A tryptophan in a surface loop is the landmark of this site on the oxidized purine nucleoside triphosphate hydrolase from Candidatus Campbellbacteria. Around it lie further loop residues and a helix bearing both charged and hydrophobic side chains. The binder is a 115-residue nanobody. Every structure and binding effect described here comes from computation, and none has been measured.

The target sequence, possibly a single domain of the enzyme: MDENETFVEGVCCFFNCGFKTILAKKTRKIGAGLWNGYGGKKEGDETPEETCIRELYTEAGVWIIPKHLKKVGEIYFHNMKNGRTVFTFKVHIFFVIQWGGEVTESEEMATPTEFLKDNLPYDEMMPADAEWLPFIMRGEKIVAHVFQDIENNIKTGATIVETVESFEKAC

The starting nanobody: EVQLVESGGGLVQAGESLRLSCAASGSLPDDAQFGWYRQPPGKQREGVAAILTERVIEYAESVKGRFAISKANAKNTVYLQMNSLRPEDTAVYYCKVYDQDVDYWGQGTQVTVSS

Residues are numbered sequentially along each chain, without an antibody numbering scheme. In the starting model, the binder's Gln33, Tyr37, Ala50, Leu52, Lys96 and Tyr98 gather around that tryptophan, target Trp63. The nanobody's CDR2 lies along the target helix, while CDR3 reaches the loop around target Gln98. Each step changes the binder and is compared with the baseline, the best design up to that point.

What happens with Gly35Glu, in CDR1?

Prediction: The change is strongly deleterious. Gly35 only grazes target Trp63, and with glutamate the complex has no reliable modelled arrangement. A plausible inference is that the space beside the indole ring has little room for a side chain, particularly a charged one.

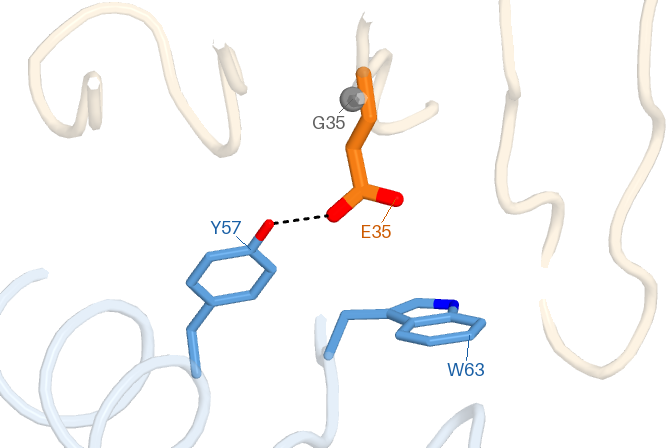
Gly35Glu near target Tyr57 and Trp63, with the old residue in gray, the new side chain in orange and target residues in blue. Dashes in these pictures mark polar contacts in a single prediction; the text goes by what most predictions agree on, which may be fewer bonds.

How does Gln33Glu, also in CDR1, fare?

Prediction: Affinity is expected to fall sharply. Gln33 rests against target Trp63 and Ile65 and hydrogen-bonds to the backbone of Ile64; the variant cannot be placed with confidence. Glutamate keeps the shape but adds a charge and loses the amide's hydrogen-bond donor, which may be what that backbone needs.

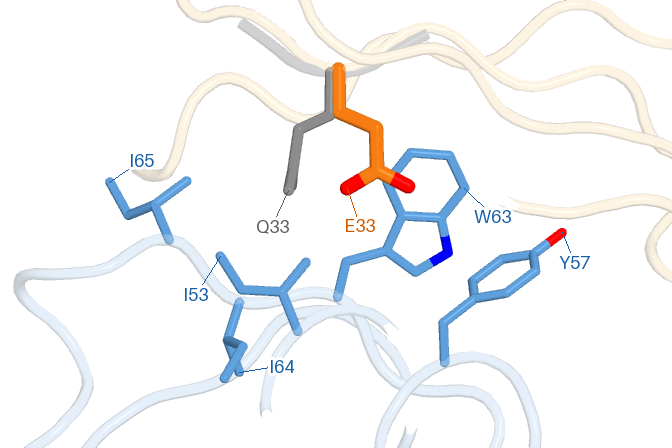
Gln33Glu, overlaid on the baseline pose, with target Trp63, Ile64 and Ile65.

What about the opposite charge, Gln33Lys?

Prediction: This too is expected to reduce affinity greatly, and no dependable binding geometry emerges. Lysine can donate hydrogen bonds, but it is longer than glutamine and would bring a charge up to target Trp63 and Ile65. Neither sign of charge seems to suit this hydrophobic spot.

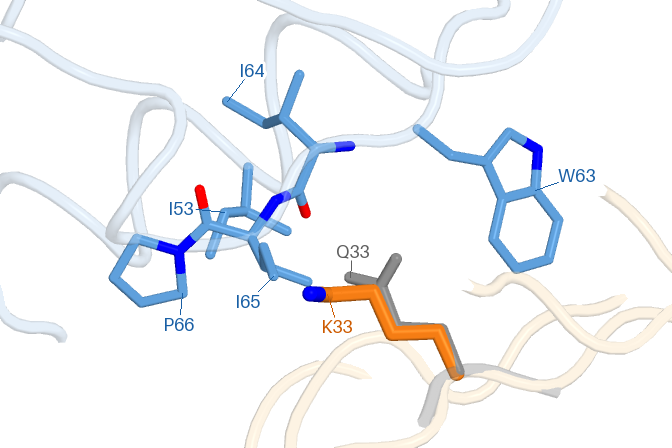
Gln33Lys, superimposed on the baseline pose, near target Trp63, Ile64 and Ile65.

What does Val56Asn do in CDR2?

Prediction: It is deleterious, though less so than the preceding changes. Val56 leans on Glu50 and Arg54 of the target helix, whereas the asparagine variant's placement is uncertain. Charged side chains have nonpolar stems, and valine may cover these better than a polar amide can.

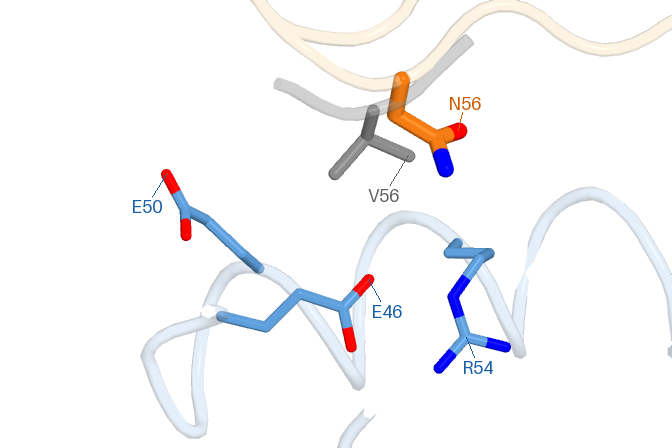
Val56Asn with target Glu46, Glu50 and Arg54.

Suppose Thr53Lys in CDR2 comes together with Gln100Leu in CDR3?

Prediction: The pair is highly deleterious. The binder's Thr53 just brushes target Glu50 and Ile53, while its Gln100 contacts target Ile65 and Lys67 and hydrogen-bonds to the latter. The variant finds no convincing fit. Leucine cannot make that bond and lysine adds bulk and charge, but their effects cannot be separated.

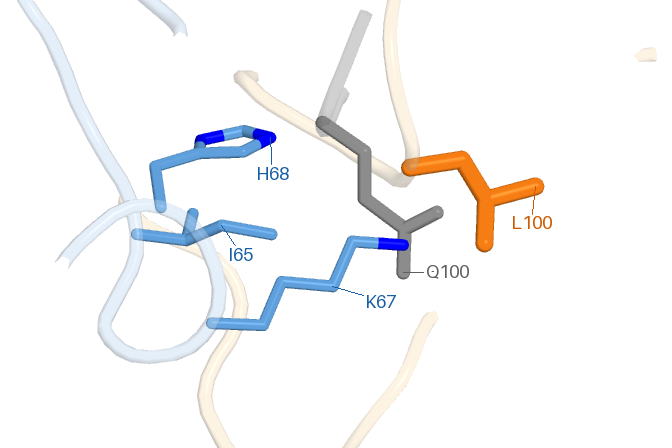
Gln100Leu, one of the two changes, with target Ile65, Lys67 and His68.

What follows from reversing a CDR2 charge with Arg55Asp?

Prediction: Computed affinity drops steeply. Arg55 forms a salt bridge with target Glu50 and a hydrogen bond to the backbone of target Asp45. With aspartate, the model no longer settles on a pose, probably because a short, negative side chain cannot reach these partners and is repelled by the acidic patch.

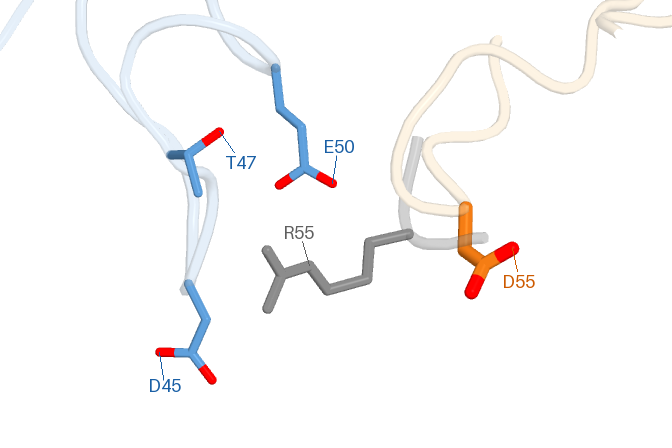
Arg55Asp, placed on the baseline pose, with target Asp45, Thr47 and Glu50.

How does a hydrophobic residue do in CDR1, with Gln33Leu?

Prediction: The change is strongly deleterious, leaving the binding mode unresolved. Leucine might seem a natural partner for target Trp63 and Ile65, but it cannot hydrogen-bond to the Ile64 backbone. Together, the three substitutions suggest that this position needs glutamine's combination of reach, neutrality and hydrogen bonding.

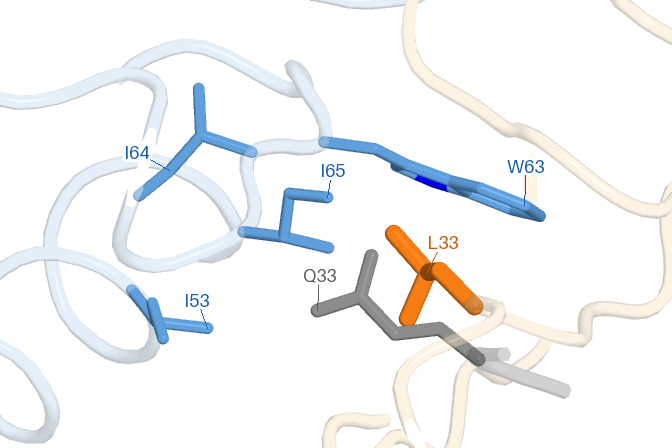
Gln33Leu among target Ile53, Trp63, Ile64 and Ile65.

What is the effect of Gly35Ser combined with Arg55Ala?

Prediction: A large fall in affinity is expected, with no trustworthy model of the complex. Alanine gives up arginine's bonds to target Asp45 and Glu50, and serine adds a side chain beside target Trp63. Both positions have already proved sensitive in the models, so either change could be responsible.

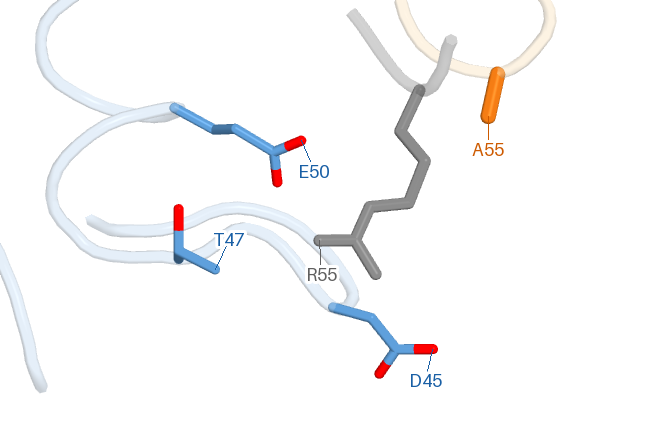
Arg55Ala, one of the pair, overlaid on the baseline pose near target Asp45 and Glu50.

What about two conservative CDR2 changes, Leu52Ile and Thr53Ser?

Prediction: Together they are expected to reduce affinity severely. Leu52 nestles among target Ile53, Tyr57 and Trp63, with the binder's Thr53 at the margin, and the variant has no well-defined position on the target. Isoleucine branches closer to the backbone and may fit poorly, although serine's missing methyl group could also matter.

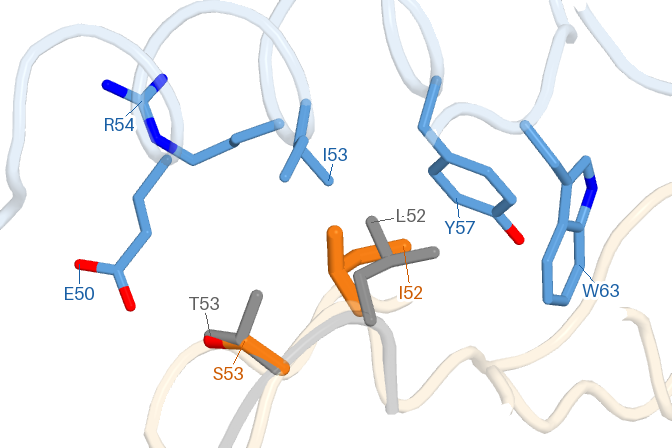
Leu52Ile and Thr53Ser, set on the baseline pose, with target Ile53, Tyr57 and Trp63.

How does the binder respond to Phe34Tyr in CDR1 plus Asp101Gly in CDR3?

Prediction: Computed affinity rises, and both changes enter the baseline. Residue 34 makes only glancing contact with target Trp63 before and after. The binder's Asp101 hydrogen-bonds to target Gln98, which the glycine merely skims. Elsewhere, Arg55 gains a salt bridge with target Asp45 and packs against Glu50, while Tyr98 meets target Trp99. Glycine may let the loop settle differently, but neither change is tested alone, so the credit stays with the pair.

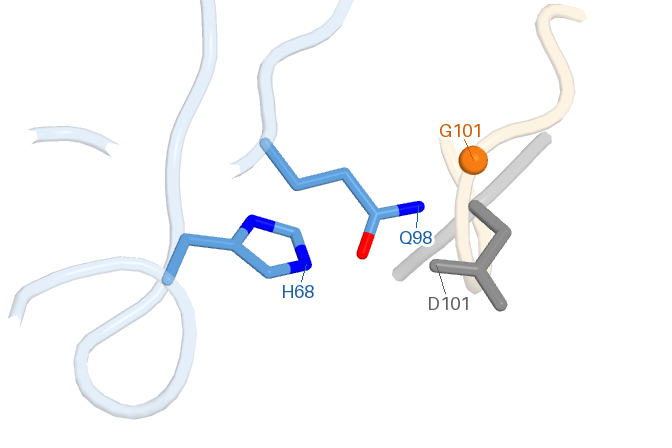
Asp101Gly, one of the two changes, with target His68 and Gln98.

What does Tyr98Thr do in CDR3?

Prediction: It is strongly deleterious. The binder's Tyr98 lies against target Trp63, His68, Trp99 and Gly100 and hydrogen-bonds to the Gly100 backbone. With threonine the docking becomes uncertain, presumably because so short a side chain cannot span the same surface.

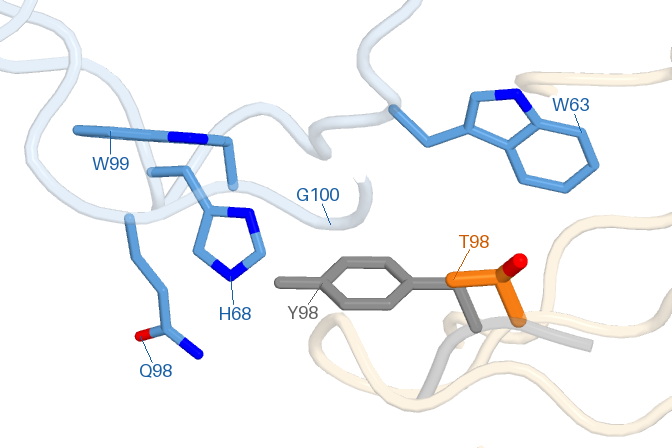
Tyr98Thr with target Trp63, His68, Trp99 and Gly100.

And a longer side chain, with Tyr98Arg?

Prediction: Expected affinity again falls a long way, and no credible pose results. Arginine has reach and can stack on rings, yet it is flexible and charged. The surface around target Trp63 and Trp99 appears to prefer a rigid, neutral aromatic partner.

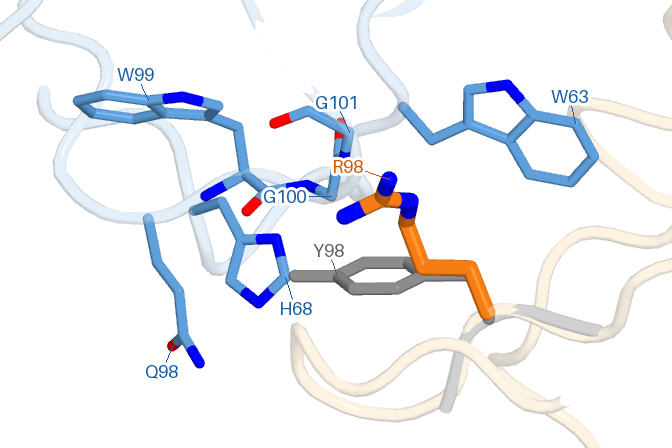
Tyr98Arg, superimposed on the baseline pose, near target Trp63, His68 and Trp99.

How does Leu52Arg fare in CDR2?

Prediction: The change is expected to reduce affinity greatly. Leucine fills the hydrophobic patch of target Ile53, Tyr57 and Trp63, while the arginine variant cannot be reliably positioned. A long, charged side chain probably matches neither the shape nor the chemistry of that patch.

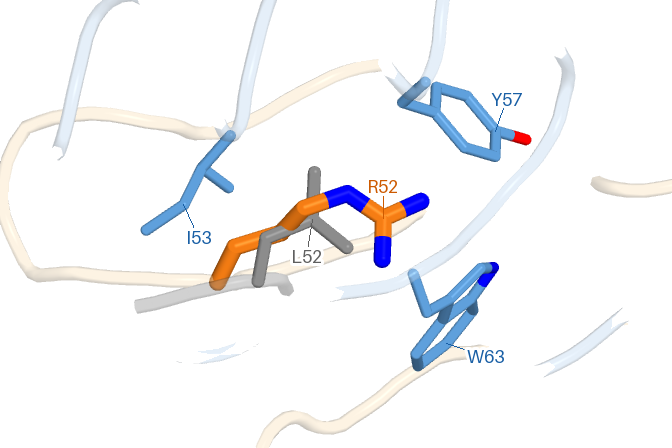
Leu52Arg with target Ile53, Tyr57 and Trp63.

What comes of Asp103Thr in CDR3?

Prediction: The change is roughly neutral, and the baseline stands. Asp103 hydrogen-bonds to the backbone of target Gly101, whereas threonine makes no lasting contact. The salt bridge from Arg55 to target Asp45 and the packing of Tyr98 on target Trp99 also disappear. These interactions seem dispensable here, which cautions against using them to explain the earlier gain.

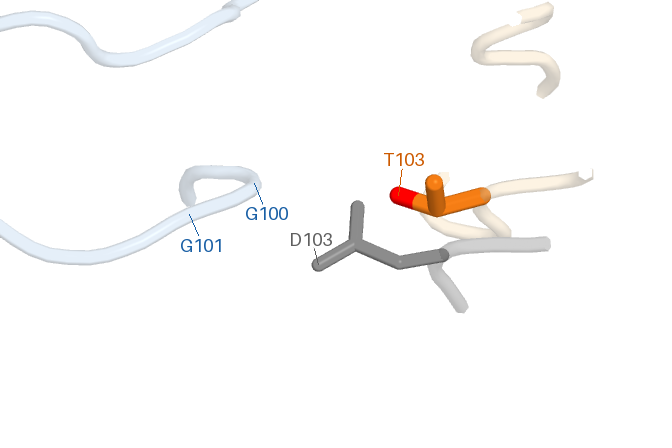
Asp103Thr with target Gly100 and Gly101.

What if Leu52Arg is paired with Tyr98Glu?

Prediction: The combination is highly deleterious, and the complex is poorly defined. Two residues that pack against target Trp63 both become charged. Since Leu52Arg alone already brings a large predicted loss, this step says little about glutamate except that it offers no rescue.

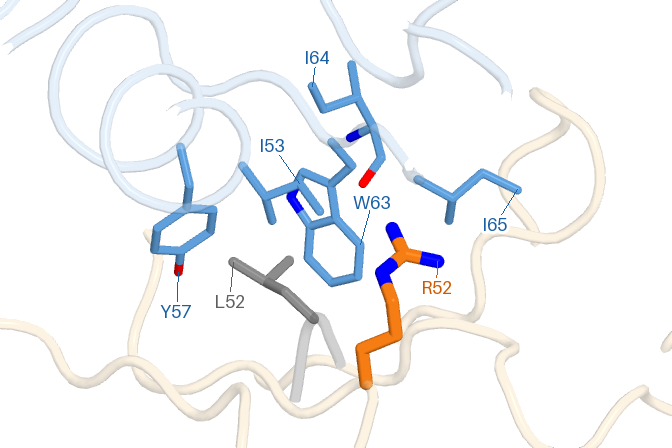
Leu52Arg, one of the pair, overlaid on the baseline pose near target Ile53, Tyr57 and Trp63.

What happens with Thr53Glu in CDR2?

Prediction: Modelled affinity falls sharply, with no secure placement for the variant. The binder's Thr53 now only grazes target Ile53, so lost contacts hardly explain the result. Threonine may support the loop's shape, or the added charge may sit badly near target Glu50.

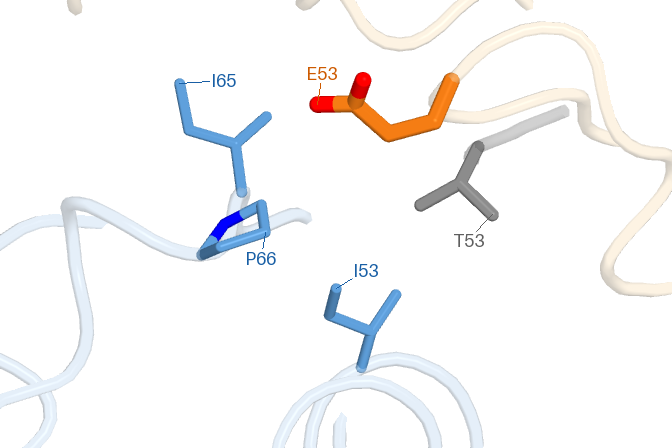
Thr53Glu, placed on the baseline pose, with target Ile53, Ile65 and Pro66.

What does Glu58Val do, further along CDR2?

Prediction: It is strongly beneficial and joins the baseline. Glu58 packs against target Arg54, Tyr57 and Thr58 without forming a salt bridge to the arginine. Valine keeps the contacts with Arg54 and Tyr57 and lets go of Thr58. The gain probably comes from covering the tyrosine ring with a compact nonpolar group, avoiding the cost of stripping water from a carboxylate.

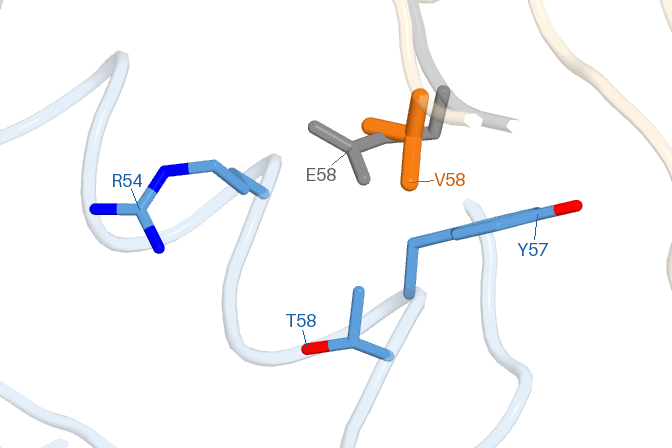
Glu58Val with target Arg54, Tyr57 and Thr58.

And Pro29Ala, in CDR1?

Prediction: The change is expected to enhance affinity, and it is kept. Neither proline nor alanine has a steady contact with the target. Elsewhere, the binder's Tyr98 gains a hydrogen bond to the backbone of target Trp99, and its Gln100 loses the one to target Lys67. These shifts do not clearly explain the gain, though removing proline's constraint may let CDR1 adjust.

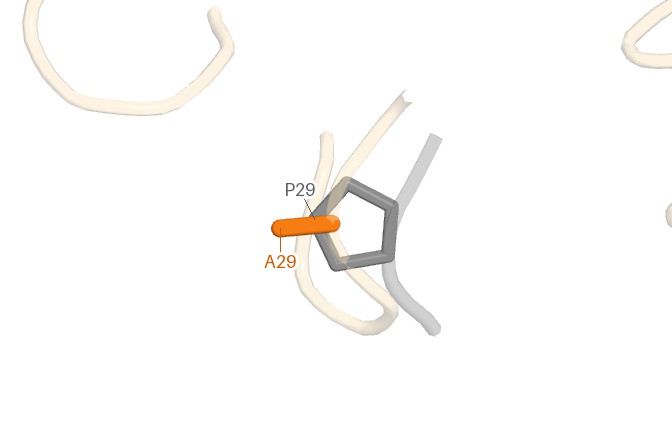
Pro29Ala, with no target residue close enough to be drawn.

The best design overall carries Pro29Ala, Phe34Tyr, Glu58Val and Asp101Gly. Its predicted affinity is far above that of the starting nanobody, and its interface is modelled with confidence. In this complex the binder's Asp31 forms a salt bridge with target Lys67, its Thr53 rests on target Pro66, and its Val58 packs against target Tyr57.

Its sequence: EVQLVESGGGLVQAGESLRLSCAASGSLADDAQYGWYRQPPGKQREGVAAILTERVIVYAESVKGRFAISKANAKNTVYLQMNSLRPEDTAVYYCKVYDQGVDYWGQGTQVTVSS

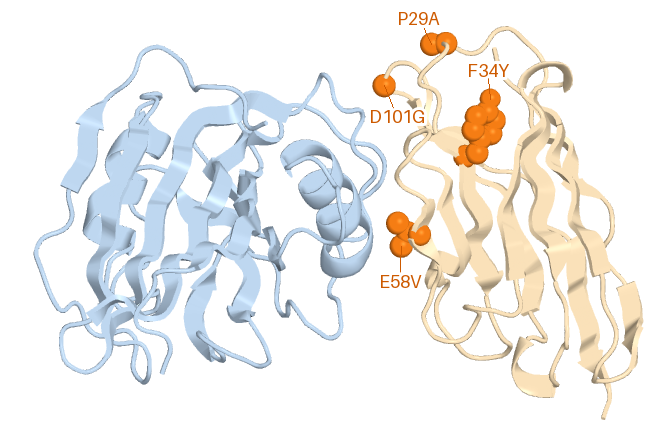
The whole final complex, with the target in pale blue, the binder in pale orange and side chains that differ from the start as orange spheres.

What, then, does this target want from a binder? The predictions favor a close, largely uncharged fit around target Trp63 and Tyr57. On the binder, that means leucine at 52, aromatic tyrosine at 98, glutamine at 33 to reach the target backbone, and glycine at 35 to leave room. Tyr37, Ala50 and Lys96 also contact Trp63, but remain untested. Along the target helix, the models prefer valine at binder positions 56 and especially 58, threonine at 53, and arginine at 55 facing the acidic Asp45 and Glu50.

Away from this core, they favor alanine at binder position 29 and the pairing of Tyr34 with Gly101, and they tolerate threonine at 103. They argue against introducing charge at binder positions 33, 35, 52, 53 or 98, shrinking the aromatic residue at 98, making 56 polar or turning 55 acidic.